Fitting a minibinder to a NIPSNAP domain

How can a small helical protein grip a surface that mixes oily rings, polar side chains and exposed backbone? That is the problem posed by this NIPSNAP domain-containing protein from Pseudomonadota, where nonpolar patches need covering and buried polar groups need partners. Every structure and effect described here is computed by modelling the interface, and none is measured.

Target: MIGVGRSAQIIGDPQAAMAFAASMTEHIKGWPGVQRATCWASLAGATGTVAWWLEMTDLAAFEALNTAIASDKTYWAKVTEARDKGYFAPQSFHDNLMRQVA

Starting binder: MTIEELSEKLAEKLEELVEDAEDATDDPSAVEFAVGGASAQYQVYAQAIQFLGDPEIARALVKRFVKSQKAQTKAFLDEAEAS

Here is the predicted structure of the unmutated complex.
């Protein structure tokens, strides 16, 4: 099992940004090979951080998804909405690829 | 090529993607989002190249990074222009 994470800093209206993050998460659940998708917001520590977390079987699933995303027009429309509404700082995007150890 | 040379090549490919995005649109905010997404993915591929330590796998990862991120950047910029 592997996990893929993306974190971002909210710079717009926090309530609207978190509602958007929830909407994106519901869309991501439908991606091929994604077994679980969640979104988290910091409670303490790095204030204003949201993080998406995706679980999938292996690196082959990750590569197949990474190829398939280019054709997902709904996803890119949502990314465009995030830009237009100013929800996240694009310089804050940070991705992480993790393997399950337990 | 060595792992170090392939890591440098990956960084060069990211720079090429940035330049291509800047040439494809006059919209600075669209460029910032495209670069943000590609840079986040670059971090994953850069770490994978170092962790796996196999030149043949690293070469394949550089090619996969370029192919996937060119397609994703184009998809985003096309959608951003249409909106």
């Amino acid at each position: 099992m592997i996990g893929v994470g993306r974190s971002a800093q909210i710079i717009g209206d926090p309530q609207a940004a978190m509602a958007f993050a929830a909407s994106m998460t519901e869309h991501i659940k439908g991606w091929p090979g994604v077994q679980r998708a969640t979104c988290w917001a910091s409670l303490a520590g790095a204030t204003g951080t949201v993080a998406w977390w995706l679980e999938m079987t292996d690196l082959a699933a990750f590569e197949a998804l990474n190829t398939a995303i280019a054709s997902d027009k709904t996803y890119w429309a949502k990314v465009t909405e995030a830009r237009d509404k100013g929800y996240f700082a694009p310089q804050s995007f940070h991705d992480n690829l993790m393997r399950q150890v337990a | 090529m060595t792992i170090e040379e392939l890591s440098e090549k990956l960084a060069e490919k990211l720079e090429e993607l940035v330049e291509d995005a800047e040439d494809a649109t006059d919209d600075p905010s669209a460029v910032e989002f495209a670069v943000g997404g590609a840079s986040a993915q670059y971090q994953v591929y850069a770490q994978a190249i170092q962790f796996l330590g196999d030149p043949e796998i690293a070469r394949a990862l550089v090619k996969r990074f370029v192919k996937s991120q060119k397609a994703q950047t184009k998809a985003f910029l096309d959608e951003a222009e249409a909106s």

The binder faces the target mainly with its second and third helices. Mutations always refer to the binder, and each variant is compared with the working design, the best so far.

Variant 1. Is E32R+A40L+E79Y+A80G an upgrade for binding? A40 rests on target F93, H94 and D95, and E79 on target W76 and A77. E32 grazes target P90 and Q91, and A80 grazes target T80 and R83. Prediction: no, a large downgrade. No reliable complex emerges. Leucine may crowd the space at position 40, but the mutations cannot be judged separately.

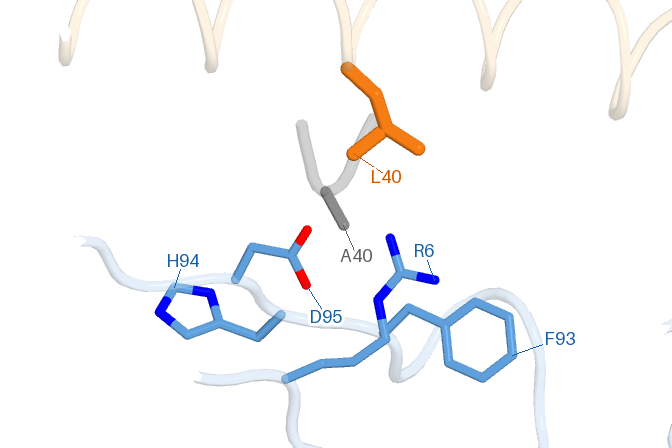
A40L overlaid on the earlier pose, with the old side chain gray, the new one orange and target R6, F93, H94 and D95 blue. Each close-up shows one of several predicted models, with close polar atoms joined by dashes; the description keeps to bonds found in a majority of the models.

Variant 2. Is binding gained or reduced with E32S+Q41A+L61K+A75Y? Q41 hydrogen-bonds to target N66 and D95, A75 sits against target A70 and W76, and L61, like E32, is marginal, brushing target E63. Prediction: greatly reduced. The binder's placement becomes uncertain, perhaps through lost hydrogen bonds or tyrosine's bulk.

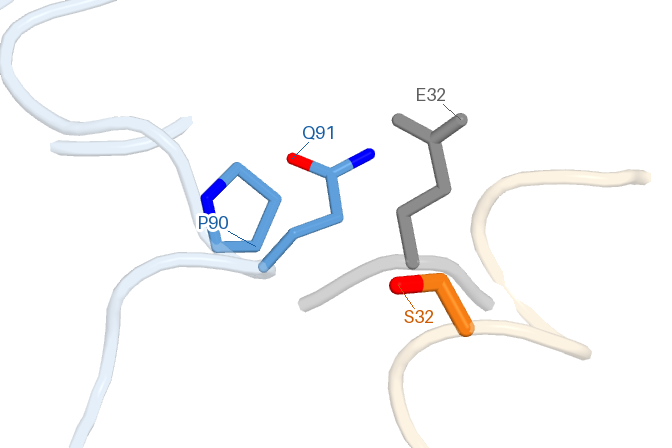
E32S overlaid on the earlier pose, near target P90 and Q91.

Variant 3. Does Y45I make the binder stick better? Y45 leans on target F62 and hydrogen-bonds to target N66. Prediction: no, binding stays roughly level. Isoleucine only skims F62, and binder Q72 also loses a bond to N66. New contacts, from binder G37's backbone to target R6 and binder L61 to target E63, may compensate. The tyrosine stays.

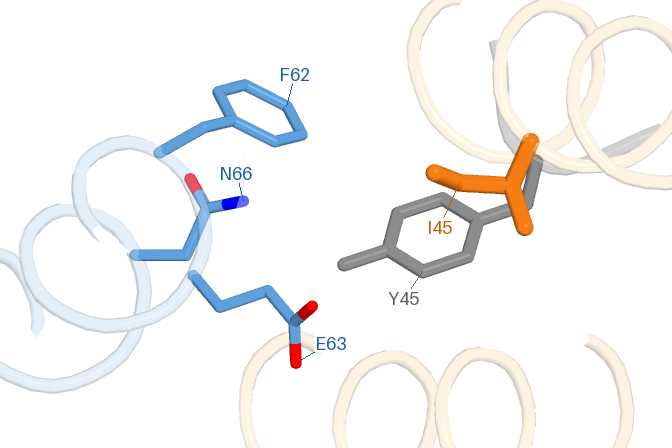
Y45I with target F62, E63 and N66.

Variant 4. Would A40P be a gain or a loss? The alanine lies mid-helix against target F93, H94 and D95. Prediction: a large loss. No dependable pose remains. Proline cannot donate a backbone hydrogen bond and probably distorts the helix where it meets the target's strand.

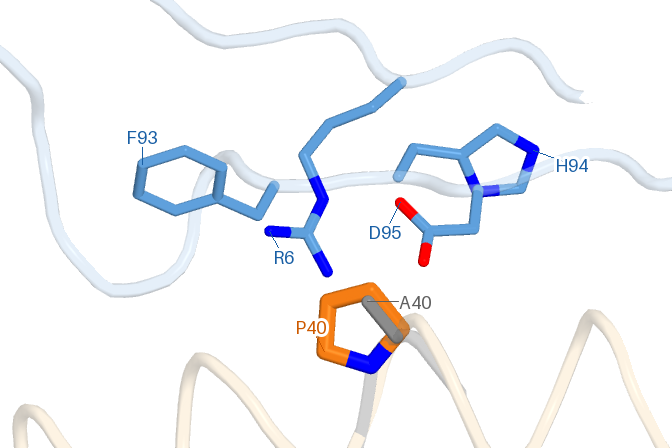
A40P with target R6, F93, H94 and D95.

Variant 5. Does E32V compromise binding? E32 makes only glancing contact with target P90 and Q91. Prediction: yes, severely. The model finds no convincing arrangement. Such faint contacts do not explain this, though valine's poor fit to helices might contribute.

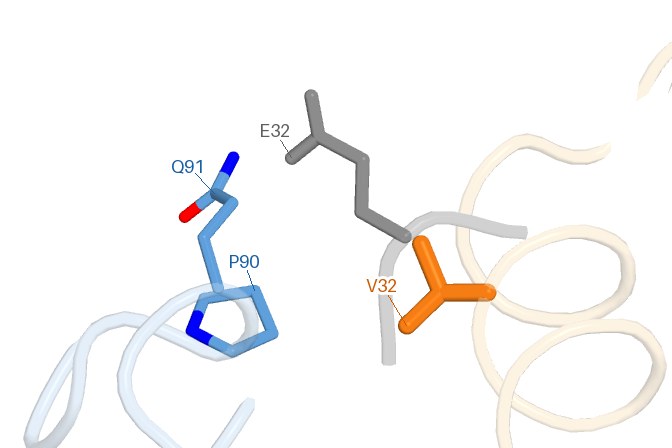
E32V overlaid on the earlier pose, near target P90 and Q91.

Variant 6. Should we worry about R64H? The arginine, in the third helix, rests against target E63. Prediction: no, it should enhance binding. Histidine keeps that contact and hydrogen-bonds to E63's backbone and target T67, while binder V44 gains contact with target F62. The compact ring seems better placed for these polar partners. R64H joins the working design.

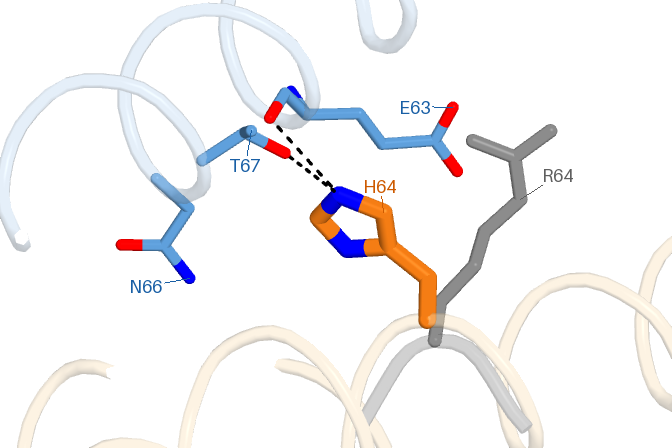
R64H with target E63, N66 and T67.

Variant 7. Is F33W an upgrade? F33, in the second helix, nestles among target A82, R83, P90 and F93. Prediction: yes, an upgrade. Tryptophan keeps these neighbours and reaches target V79 and F88, although binder S29 stops leaning on R83. The larger ring probably fills this mostly nonpolar pocket more completely. F33W is kept.

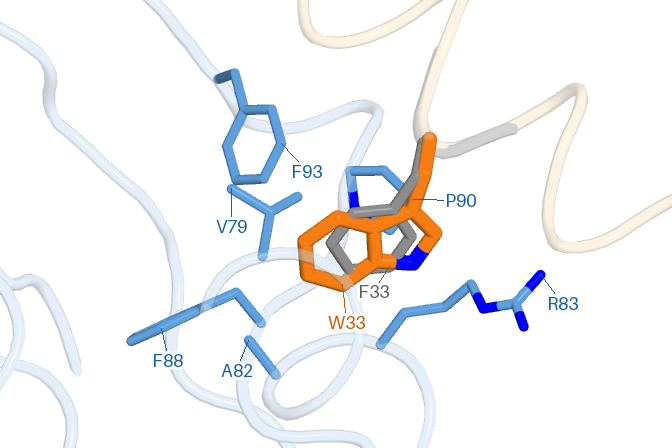
F33W with target V79, A82, R83, F88, P90 and F93.

Variant 8. Is binding gained or reduced with E56K? E56, in the third helix, has no lasting target contact. Prediction: neither, it is essentially unchanged. Lysine finds no partner either, which likely explains why reversing the charge matters little. E56 stays.

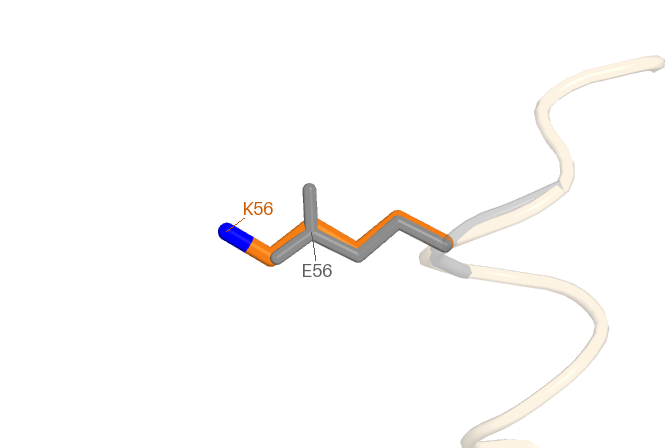
E56K, with no target residue near enough to draw.

Variant 9. Does Q41N+Q43E+E79S+A80V tighten the grip? Q41 hydrogen-bonds to target N66 and D95, and Q43 to target H94 and D95's backbone. E79 lies against target W76 and A77, while A80 skims target T80 and R83. Prediction: yes, it improves binding. N41 keeps only the N66 bond, E43 and V80 match their predecessors' contacts, and S79 hydrogen-bonds to W76's backbone and T80. Binder Q47 and A48 settle against target L97 and L59 respectively, and binder S68 bonds to N66. Shorter side chains may allow closer seating, but the credit belongs to the set, which is all carried forward.

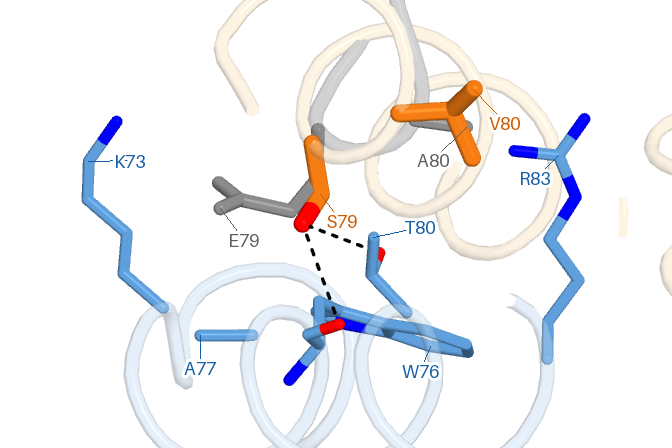
E79S+A80V with target K73, W76, A77, T80 and R83.

Variant 10. Would L52M be a gain or a loss? L52, in the second helix, touches target L59. Prediction: neither one. Methionine makes the same contact, suggesting that either nonpolar chain serves. The leucine stays.

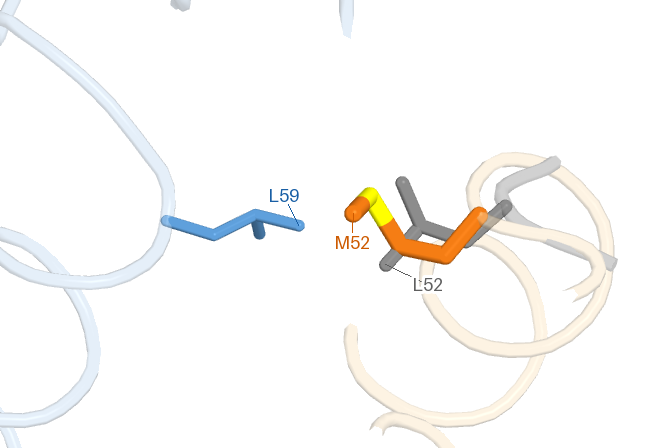
L52M with target L59.

Variant 11. Does E32R compromise binding? E32 still just brushes target P90 and Q91. Prediction: no, it roughly matches the working design, which keeps E32. Arginine grazes only P90. Negative charge therefore seems dispensable here. Valine's earlier result could reflect its branched shape or the different background.

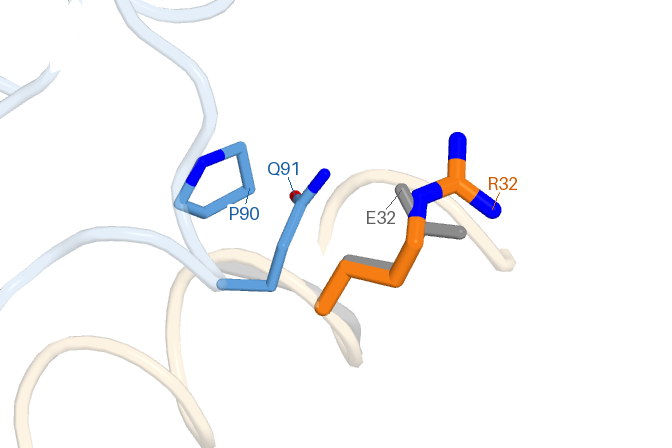
E32R with target P90 and Q91.

Variant 12. Is E43Q cause for concern? E43 rests on target H94 and hydrogen-bonds to it and to target D95's backbone. Prediction: no, it seems to leave binding alone. Glutamine preserves these contacts, though binder A40 slips off H94. Hydrogen bonding apparently matters more than charge, so Q43E alone probably does not explain variant 9. E43 stays.

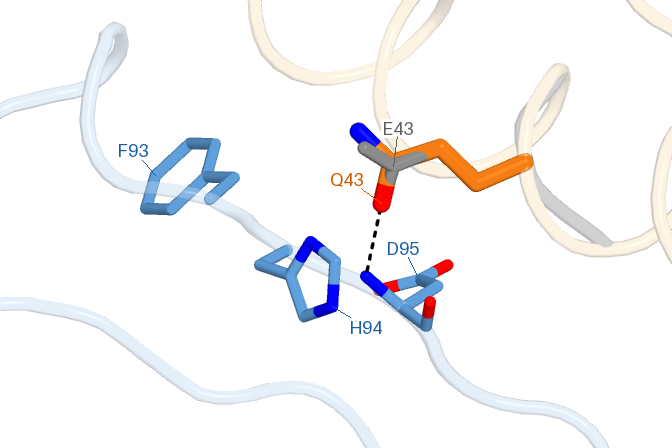
E43Q with target F93, H94 and D95.

Variant 13. Is Q72R an upgrade? Q72 hydrogen-bonds to target N66's side chain and backbone and lies against target I69, A70 and W76. Prediction: no, a sideways move. Arginine keeps the packing and the side-chain bond, which may offset its approach to the like-charged target R6 and the loss of both the backbone bond and binder S68's bond to N66. Q72 stays.

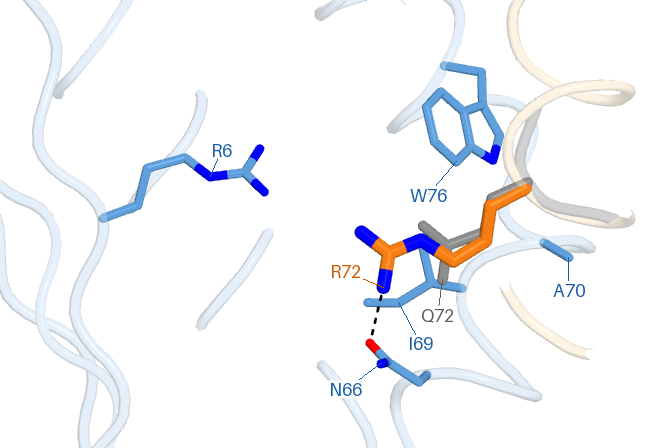
Q72R with target R6, N66, I69, A70 and W76.

Variant 14. Is binding gained or reduced with A48P? A48, in the second helix, sits against target L59. Prediction: reduced. Proline leaves L59 and only grazes target L97. Neighbouring binder Q47 loses its packing on L97 and its hydrogen bonds to the backbone of target D95 and L97. A distorted helix is the likely cause, and A48 stays.

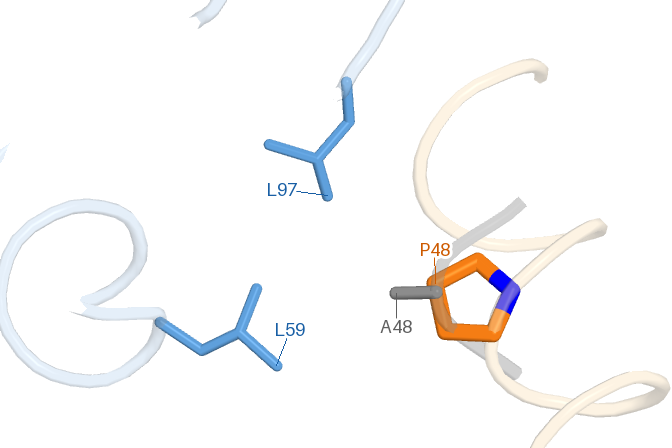
A48P with target L59 and L97.

Variant 15. Does W33F+N41Q+E43Q+V80A make the binder stick better? W33 fills its pocket, N41 bonds to target N66, E43 bonds to target H94 and D95, and V80 skims target T80 and R83. Prediction: no, binding worsens. F33 no longer reaches target V79 or F88, Q43 loses its bonds, and binder Q47 lets go of the target strand, although Q41 regains D95. The smaller ring probably contributes, given variant 7, but it is not isolated here.

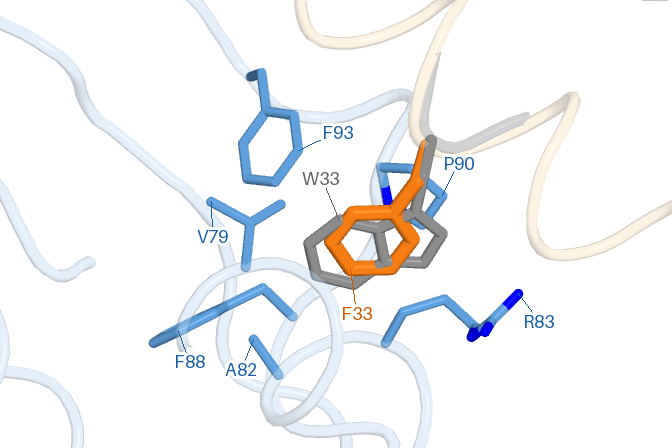
W33F with target V79, A82, R83, F88, P90 and F93.

Variant 16. Would D27N+E32D+L61T+S83A be a gain or a loss? D27, in a loop, forms a salt bridge with target R83, and L61 rests on target E63. E32 brushes target P90 and Q91, and S83 brushes target T80 and D84. Prediction: a loss. N27 offers R83 only a hydrogen bond, T61 barely reaches E63, and binder Q47 loses its bond to target D95's backbone. Together these may outweigh D32's closer contact with P90.

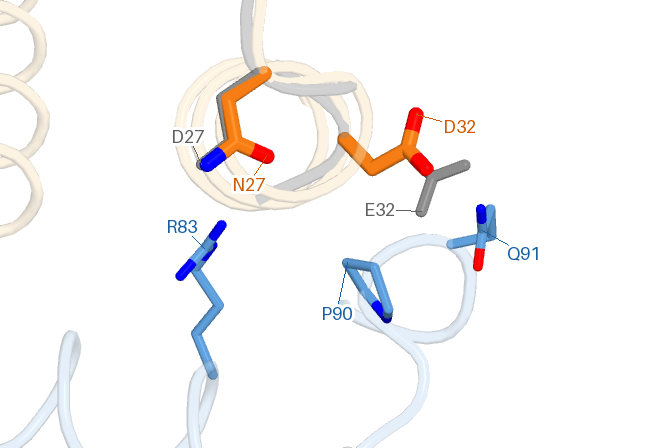
D27N+E32D with target R83, P90 and Q91.

Variant 17. Does A30L+E32Q+Y45V+Q72L compromise binding? A30 grazes target R83 and E32 target P90, while Y45 and Q72 both hydrogen-bond to target N66. Prediction: yes, severely. No trustworthy pose is found. Neither valine nor leucine can replace those side-chain bonds, a plausible but untested cause.

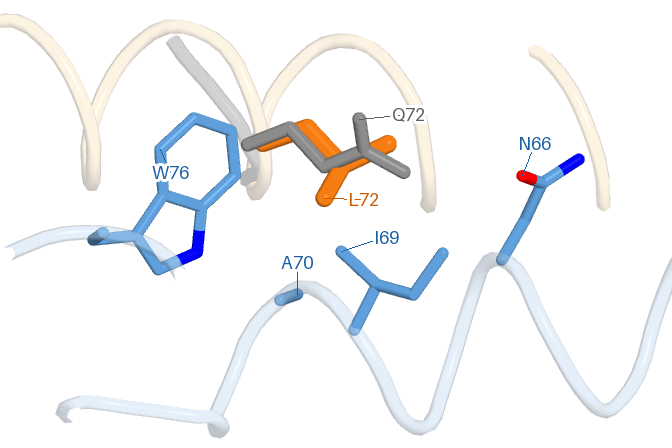
Q72L with target N66, I69, A70 and W76.

Variant 18. Should A40R+Q72N+S79R+V80A worry us? A40 lies against target F93, H94 and D95, Q72 bonds to target N66, S79 bonds to target W76 and T80, and V80 is peripheral. Prediction: yes, binding is far worse. The complex cannot be modelled with confidence. Arginines may overfill positions 40 and 79, though no mutation is isolated.

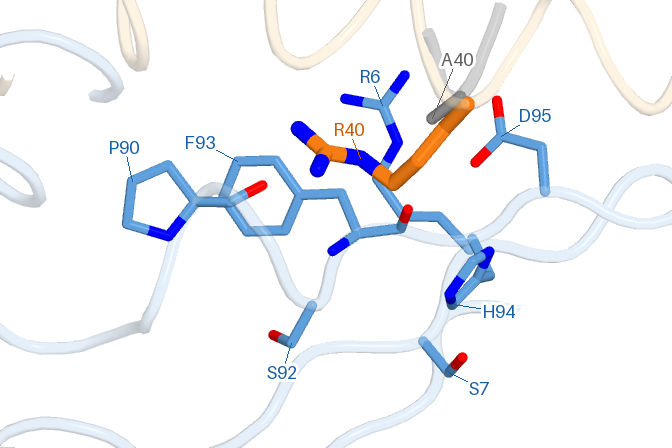
A40R overlaid on the earlier pose, with target R6, S7, P90, S92, F93, H94 and D95.

The best design overall is variant 9, carrying F33W+Q41N+Q43E+R64H+E79S+A80V. It is predicted to bind far better than the start, with a confidently modelled interface.

Final binder: MTIEELSEKLAEKLEELVEDAEDATDDPSAVEWAVGGASANYEVYAQAIQFLGDPEIARALVKHFVKSQKAQTKAFLDSVEAS

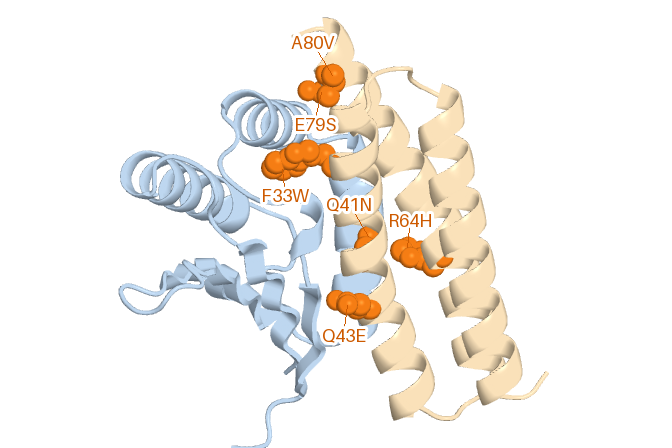
The final complex, with the target pale blue, the binder pale orange and the changed side chains as orange spheres.

What does this target want? The clearest predictions favor tryptophan at binder position 33, filling the pocket lined by target V79, F88 and F93, and histidine at 64, bonding to target E63 and T67. Along the target strand they favor alanine at 40, glutamate or glutamine at 43, and Q47 reaching the backbone. Binder V44, A48 and leucine or methionine at 52 cover the nonpolar patch of target L59, F62 and L97.

With less certainty, the predictions favor polar partners for target N66 at binder positions 41, 45, 68 and 72, serine at 79 beside target W76, and an acid at 27 for target R83. They argue against proline at 40 or 48 and valine at 32. Bulky residues at 40, 75 and 79 are also suspect, though tried only alongside other mutations.